# Editing a nanobody against a MazG domain

Target, a MazG nucleotide pyrophosphohydrolase domain protein from Bacillales: MEIKDFEEWLIHFYNRRGWTDTTNFQKLGFLFEEVGELAQAIRLYEIRKDLPDSIPNDRHRIQENLYEELGDLLANVIIIANNYNISLDELINKHKHKLLKRFGS

Starting nanobody: QVQLVETGGGLVQPGGSLKLSCAASGSSISLYSVGWYRQAPGKQRELVATMGIYGGIYSEDSVKGRFTISRDNAKNTVYLQMNSLKPEDTAVYYCNAATPRSGFKEYWGQGTQVTVSS

Predicted complex (target, then binder):
Amino acid sequence: MEIKDFEEWLIHFYNRRGWTDTTNFQKLGFLFEEVGELAQAIRLYEIRKDLPDSIPNDRHRIQENLYEELGDLLANVIIIANNYNISLDELINKHKHKLLKRFGS
Amino acid sequence: QVQLVETGGGLVQPGGSLKLSCAASGSSISLYSVGWYRQAPGKQRELVATMGIYGGIYSEDSVKGRFTISRDNAKNTVYLQMNSLKPEDTAVYYCNAATPRSGFKEYWGQGTQVTVSS
Repeated sequence: MEIKDFEEWLIHFYNRRGWTDTTNFQKLGFLFEEVGELAQAIRLYEIRKDLPDSIPNDRHRIQENLYEELGDLLANVIIIANNYNISLDELINKHKHKLLKRFGS
Repeated sequence: QVQLVETGGGLVQPGGSLKLSCAASGSSISLYSVGWYRQAPGKQRELVATMGIYGGIYSEDSVKGRFTISRDNAKNTVYLQMNSLKPEDTAVYYCNAATPRSGFKEYWGQGTQVTVSS
């Protein structure tokens, strides 16, 4: 799946459910919630990766949760950008240009 | 916590009308996007119609112009007015309240049967 196709699918998925029918500050609040969830997922991952092999842990579940929280965060960014008429391609290219201009290749 | 209970299902002839109600308790539905979904035997559950927090409405093409979602926040109730019913509308209809928050908080009712047959 191309990232542009995912963006289009995600916007349609949200619109069909009325999930874009929220204020910009509500959308920001949802993003803060996801940042908190990602922080918790990273903390758990980092604590568990250093455990000895003799200590049981749920590494598969912990890794799946990290994927989930990163995905949820990405979705929130895409939806906020869309509300300001910024496509993901525009966002990514503009950020790349900024870095190249400031630091070079 | 939101609990949802659907009522108003039943047997109706083709071309008839039916109004479903979904009573909510535990929290105000004004805080959620609400919707109706349906599932026919042997098929996947499908979205029928939704309403956002500020009243924006979406309906699937198969029911557009025939089904109307509404809500009464004072009564904490969601409705689905179904007109011009067809046999293919036969399904269990489920009420949904949801937000796009972490974990996608959503709540479902147990469903009400709608049967359209001559």

The site includes the target's Gly18–Thr23 loop and nearby helical residues such as Tyr14, Arg16, Phe30 and Glu33. Numbering runs sequentially along each chain, without an antibody scheme. All structures and outcomes here are computed, and none is confirmed by experiment.

Each step alters the parent sequence, the best design so far, which changes only where stated. Edited residues belong to the binder, and the partners they touch belong to the target.

## Gly56Arg and Ala98Ser

Q: Gly56 in CDR2 hydrogen-bonds to Asp21 through its backbone, and Ala98 in CDR3 grazes Trp19. Will Gly56Arg and Ala98Ser strengthen predicted binding?

A: Yes, and this becomes the parent sequence. Arg56 keeps the backbone bond and packs against Asp21, while Ser98 packs on and hydrogen-bonds to Trp19. A positive charge near aspartate and a small hydroxyl near tryptophan may both help.

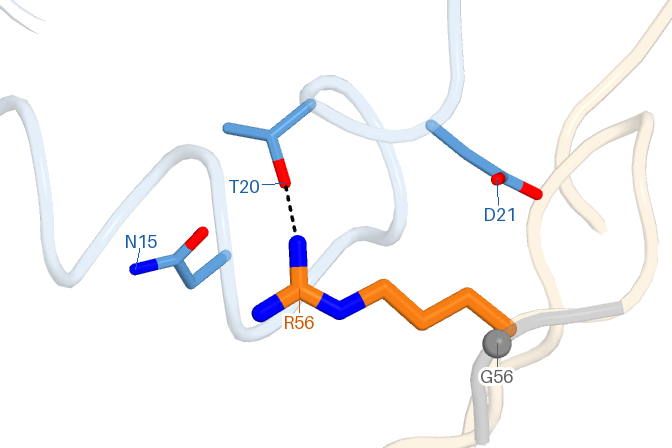
Gly56Arg near target Asn15, Thr20 and Asp21, with the old side chain gray, the new one orange and target residues blue. Throughout, dashed lines are the polar contacts of just the one model drawn; some don't hold up in repeat predictions, and the text doesn't count them.

## Ser33Ala and Tyr58Lys

Q: Ser33 in CDR1 hydrogen-bonds to the backbone of Arg17 and Gly18, and Tyr58 in CDR2 rests on Arg16. Where do Ser33Ala and Tyr58Lys leave predicted binding?

A: Behind the parent sequence. Ala33 cannot keep the serine's bonds, Lys58 bonds to Asn15's backbone instead of covering Arg16, and binder Thr50 loses its hold. Lysine may be a poor neighbor for the positively charged Arg16.

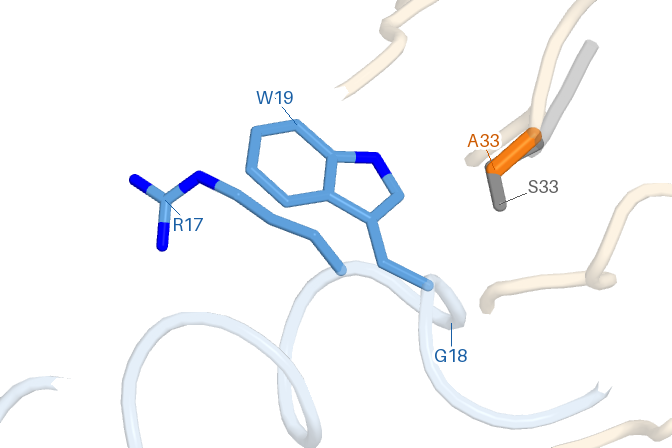
Ser33Ala near target Arg17, Gly18 and Trp19.

## Ser33Ala, Tyr54Leu and Ser102Arg

Q: Ser33 bonds to the Arg17–Gly18 backbone, Tyr54 in CDR2 covers Asp21–Thr23 and bonds to Gln26, and Ser102 in CDR3 bonds to Glu33. Would dropping a Ser33Ala, Tyr54Leu and Ser102Arg variant mean missing a better predicted binder?

A: Yes, it becomes the parent sequence. Ala33 packs on Gly18, Leu54 still covers Asp21–Thr23, and Arg102 brushes Glu33, Glu34 and Glu37. Hydrogen bonds are lost, so contacts explain little, though charge attraction may contribute. Ser33Ala is evidently tolerable here, casting suspicion on the earlier Tyr58Lys.

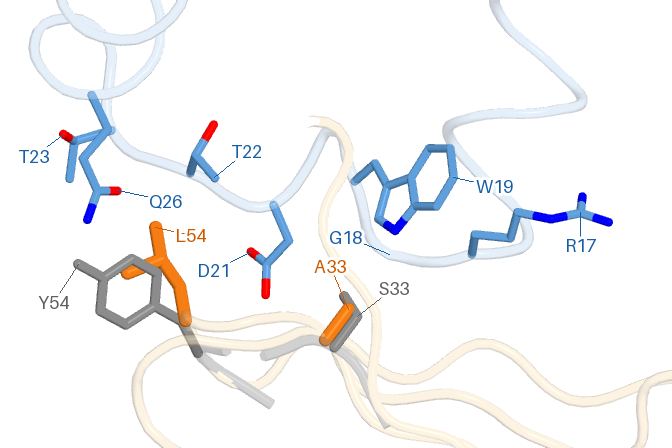
Tyr54Leu and Ser33Ala near target Arg17–Trp19, Asp21–Thr23 and Gln26.

## Thr50Asp, Ser98Ile and Gly103Lys

Q: Thr50 in CDR2 bonds to Arg16's backbone and packs on Arg17, Ser98 bonds to Trp19, and Gly103 in CDR3 skims Glu34 and Asp72. What is expected of Thr50Asp, Ser98Ile and Gly103Lys?

A: Predicted binding is greatly impaired. No reliable pose emerges, so new contacts cannot be read. Burying a charge at 50 or removing the hydroxyl at 98 could be costly.

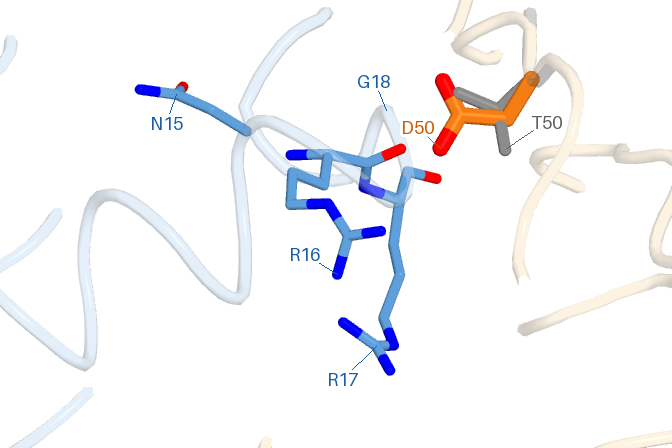
Thr50Asp, laid onto the earlier design's pose, near target Asn15–Gly18.

## Ala33Gly and Leu54Ala

Q: Ala33 sits on Gly18, and Leu54 spans Asp21–Thr23. Will Ala33Gly and Leu54Ala let the binder engage more strongly in the model?

A: No, far less strongly. Gly33 only grazes Arg17, and Ala54 keeps Asp21 but misses Thr22 and Thr23. The lost packing probably outweighs the backbone bonds gained elsewhere.

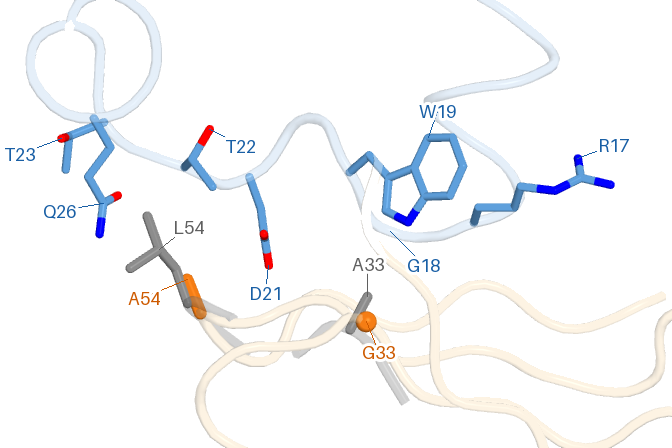
Leu54Ala and Ala33Gly near target Arg17–Trp19, Asp21–Thr23 and Gln26.

## Ile53Phe and Phe104Tyr

Q: Ile53 in CDR2 touches Thr22, and Phe104 in CDR3 packs on Tyr14, Trp19 and Asp72. Where does the Ile53Phe and Phe104Tyr variant stand in predicted binding?

A: Ahead, and it becomes the parent sequence. Phe53 also reaches Trp19, and its backbone bonds to Asp21. Tyr104 keeps the aromatic packing and adds a hydrogen bond to Tyr14. Either could explain the gain.

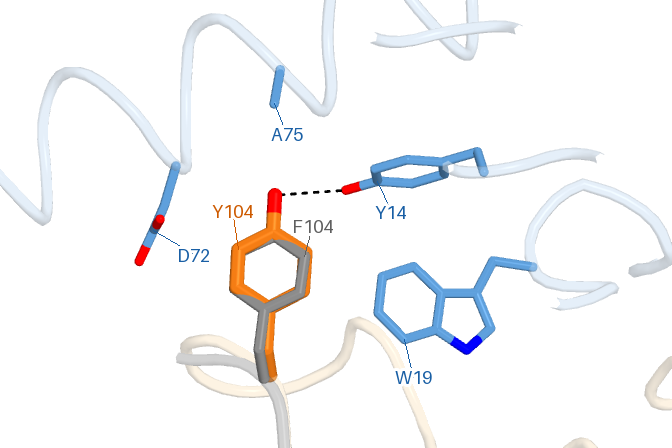
Phe104Tyr near target Tyr14, Trp19, Asp72 and Ala75.

## Gly52Phe, Leu54Val and Tyr104His

Q: Gly52 in CDR2 skims Gly18 and Asp21, Leu54 covers Asp21–Thr23, and Tyr104 bonds to Tyr14. Would discarding Gly52Phe, Leu54Val and Tyr104His forfeit a better predicted binder?

A: No, predicted binding declines sharply. His104 bonds to Tyr14 and Asp72, and Phe52 packs on Arg17, Gly18 and Asp21. However, Val54 loses the threonines and its backbone bonds, and binder Thr50 loses its bond to Arg16. The new ring may displace CDR2.

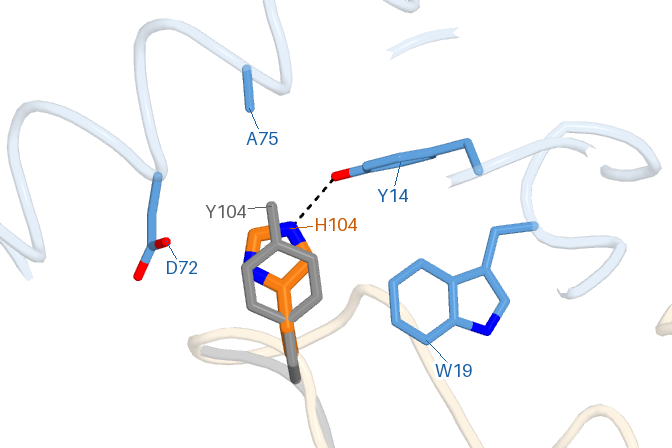
Tyr104His near target Tyr14, Trp19, Asp72 and Ala75.

## Thr99Leu and Tyr104Trp

Q: Thr99 in CDR3 lightly touches Trp19, and Tyr104 lies against Tyr14 and Trp19. What outcome is expected for Thr99Leu and Tyr104Trp?

A: Much weaker predicted binding. Leu99 reaches Phe30, while Trp104 trades Tyr14 for Phe13. Binder Arg101 leaves Phe30, and binder Arg102 loses its salt bridge to Glu37, suggesting that the extra bulk shifts CDR3.

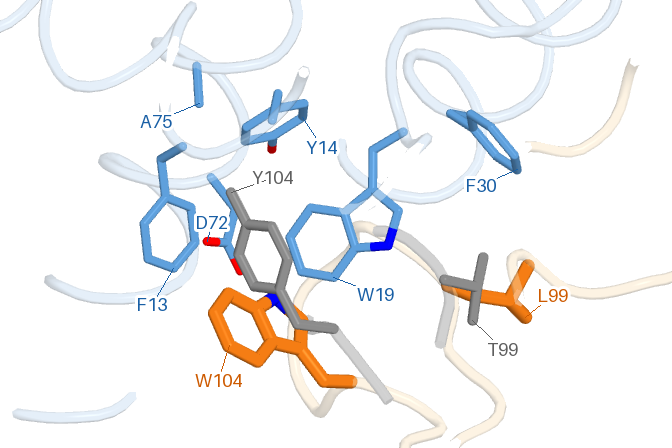
Tyr104Trp and Thr99Leu near target Phe13, Tyr14, Trp19, Phe30, Asp72 and Ala75.

## Gly52Ile and Ser98Asp

Q: Gly52 lies close to Gly18 and Asp21, and Ser98 bonds to Trp19. Will Gly52Ile and Ser98Asp tighten predicted binding?

A: No, it weakens greatly, and the model finds no dependable pose. Isoleucine may crowd the target loop, and aspartate may be hard to bury beside Trp19.

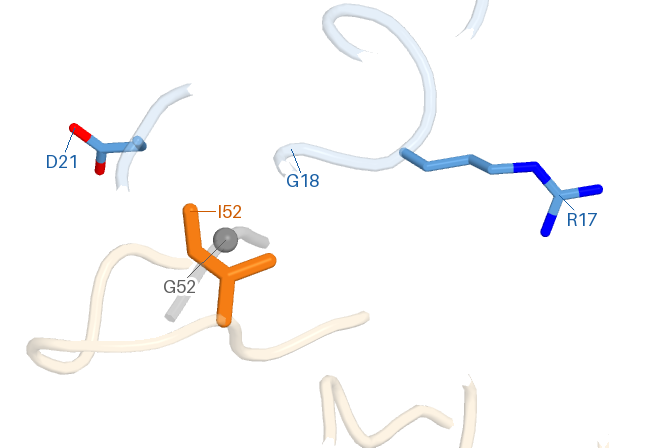
Gly52Ile near target Arg17, Gly18 and Asp21.

## Leu54Thr, Arg56Leu and Thr99Ser

Q: Leu54 covers Asp21–Thr23, Arg56 bonds to Thr20 and Asp21, and Thr99 grazes Trp19. How do Leu54Thr, Arg56Leu and Thr99Ser compare in predicted binding?

A: They fall behind the parent sequence. Thr54 adds a bond to Asp21 but misses Thr22 and Thr23, Leu56 loses Thr20, and Ser99 changes little. Shorter reach at 54 again seems a likely cost.

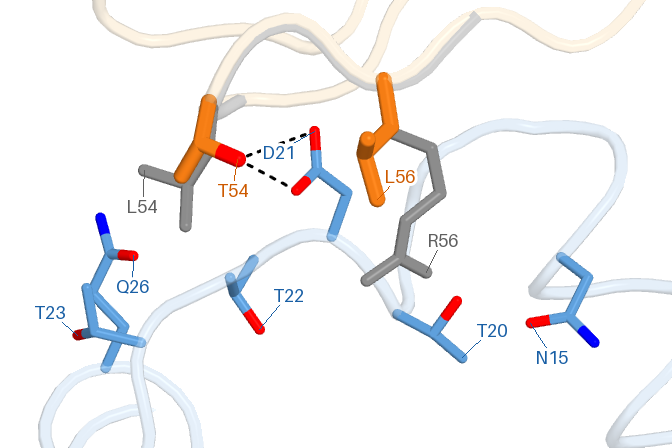
Leu54Thr and Arg56Leu near target Asn15, Thr20–Thr23 and Gln26.

## Phe53Arg and Arg56Lys

Q: Phe53 packs on Trp19 and Thr22, and Arg56 holds Thr20 and Asp21. Would skipping Phe53Arg and Arg56Lys mean missing a better predicted binder?

A: No, predicted binding is about the same, and the parent sequence stays. Arg53 loses the ring's packing and Lys56 loses Thr20, though both keep backbone bonding to Asp21. Positive charge near that aspartate may compensate.

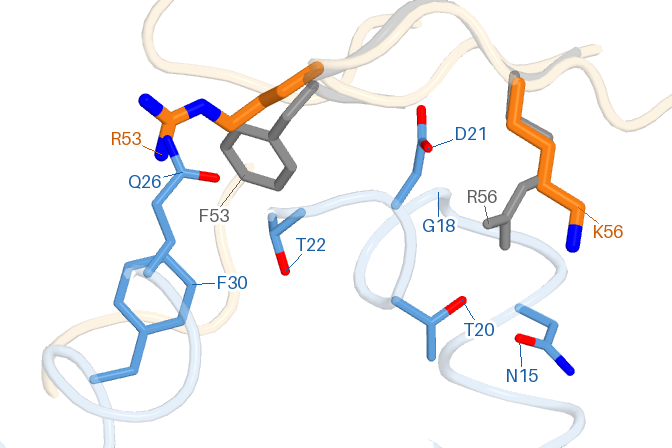
Phe53Arg and Arg56Lys near target Asn15, Gly18, Thr20–Thr22, Gln26 and Phe30.

## Gly52Tyr, Arg56Ser and Arg102Lys

Q: Gly52 skims Gly18 and Asp21, Arg56 holds Thr20 and Asp21, and Arg102 now forms a salt bridge with Glu37. What is expected of Gly52Tyr, Arg56Ser and Arg102Lys?

A: Predicted binding suffers badly. Tyr52 presses on Arg17, Gly18 and Asp21, Ser56 bonds only to Asp21, and Lys102 loses the salt bridge. Binder Leu47 and Thr50 let go of Arg16 and Arg17, consistent with crowding at 52.

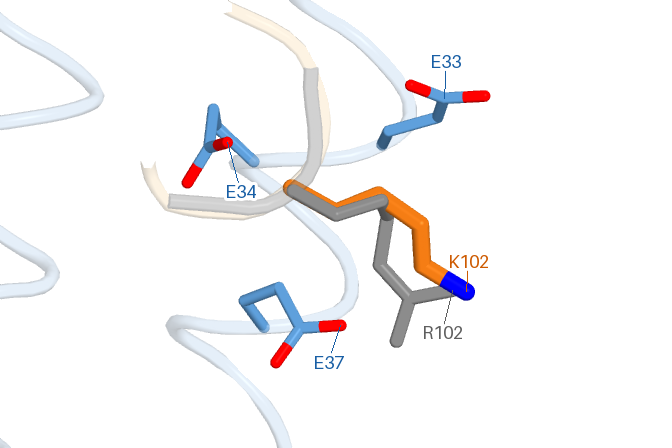
Arg102Lys near target Glu33, Glu34 and Glu37.

## Gly52Trp and Tyr104Leu

Q: Gly52 sits by Gly18 and Asp21, and Tyr104 bonds to Tyr14. Will Gly52Trp and Tyr104Leu improve modelled engagement?

A: No, it is far weaker. Leu104 keeps the packing without the hydrogen bond. Trp52 lies on Gly18 and Asp21, while binder Leu47 and Thr50 again detach. Bulk at 52 probably props the interface open, though no variant isolates it.

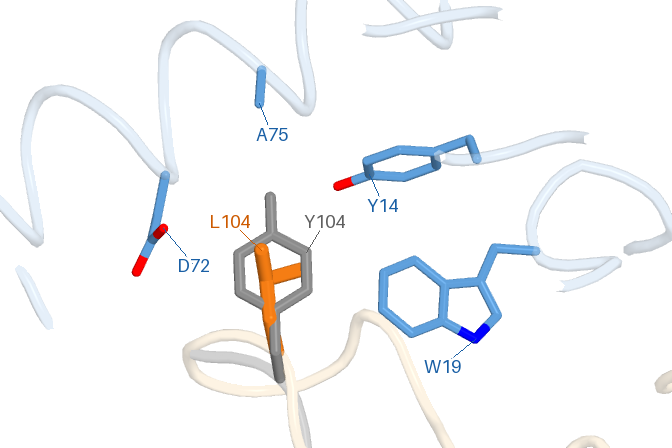
Tyr104Leu near target Tyr14, Trp19, Asp72 and Ala75.

## Arg102Tyr and Tyr104Arg

Q: Arg102 engages Glu33, Glu34 and Glu37, and Tyr104 meets Tyr14 and Trp19. Where do Arg102Tyr and Tyr104Arg place predicted binding?

A: Behind the parent sequence. Neither new residue holds a stable contact. The swap seems to remove both a charge suited to the glutamates and a ring suited to the aromatic patch.

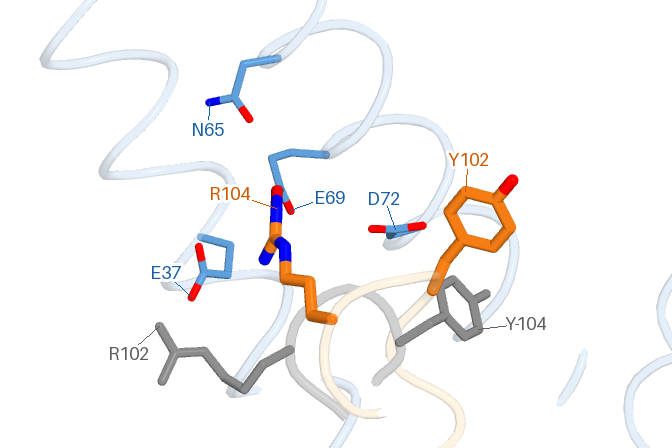
Tyr104Arg and Arg102Tyr, with the old binder laid onto the new pose, near target Glu37, Asn65, Glu69 and Asp72.

## Ala33Leu and Arg101Gly

Q: Ala33 brushes Arg17–Trp19, while Arg101 in CDR3 packs on Phe30 and pairs with Glu33. Would dropping Ala33Leu and Arg101Gly sacrifice a better predicted binder?

A: No, predicted binding falls steeply. Leu33 adds no firm contact, and Gly101 gives up both the packing and the salt bridge, which is probably the larger loss.

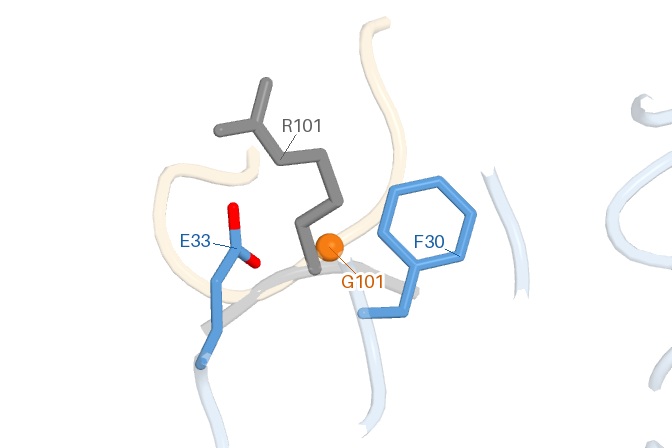
Arg101Gly near target Phe30 and Glu33.

## Phe53Asn and Gly103Asn

Q: Phe53 packs on Trp19 and Thr22, and Gly103's backbone bonds to Glu34. What is the expected outcome of Phe53Asn and Gly103Asn?

A: Predicted binding is impaired. Asn53 keeps Thr22 but loses Trp19, and Asn103 loses Glu34, only grazing Glu69. Since the Arg53 variant holds level without that Trp19 contact, the change at 103 may matter more.

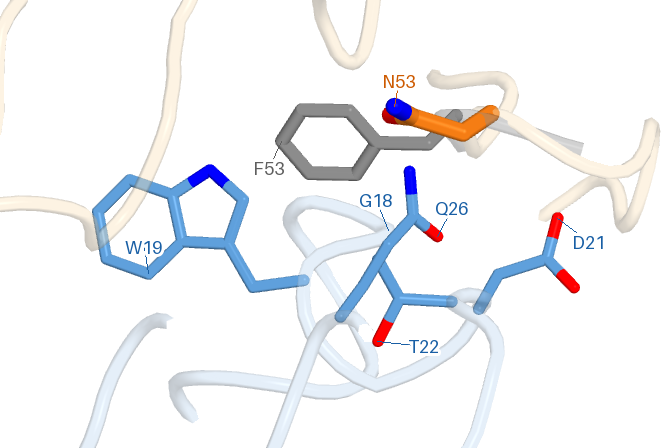
Phe53Asn near target Gly18, Trp19, Asp21, Thr22 and Gln26.

## The best design

The best design carries Ser33Ala, Ile53Phe, Tyr54Leu, Gly56Arg, Ala98Ser, Ser102Arg and Phe104Tyr. It is predicted to bind far better than the starting nanobody, with a confidently modelled interface.

Its sequence: QVQLVETGGGLVQPGGSLKLSCAASGSSISLYAVGWYRQAPGKQRELVATMGFLGRIYSEDSVKGRFTISRDNAKNTVYLQMNSLKPEDTAVYYCNASTPRRGYKEYWGQGTQVTVSS

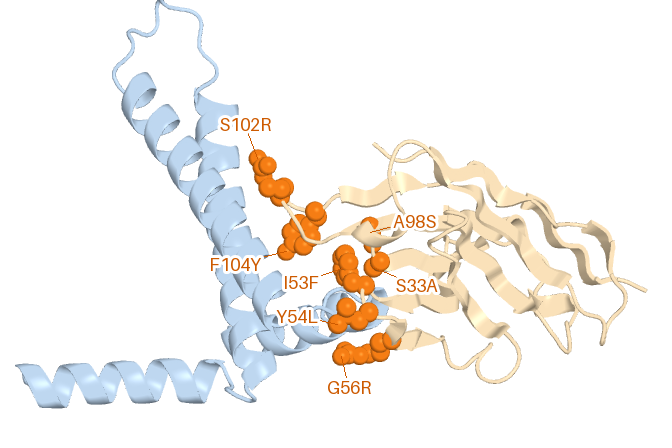
The final complex, with the target pale blue, the binder pale orange and side chains that differ from the start as orange spheres.

## What this target wants

Because every step combines edits, these preferences are inferences. The predictions favor a CDR2 whose backbone at 53–56 grips target Asp21, with leucine's reach at 54 to cover Thr22 and Thr23 and a positive side chain at 56. Binder Leu47, Thr50, Tyr58 and Glu60 hold target Arg16 through packing, hydrogen bonds and a salt bridge.

In CDR3, the predictions favor a small hydroxyl at 98, Pro100 and a tyrosine at 104 against the target's aromatic patch around Trp19. Arginines at 101 and 102 suit target Glu33 and Glu37. The changes to avoid are bulk at 52, short side chains at 54, replacement of the glycine at 103, and loss of either CDR3 arginine.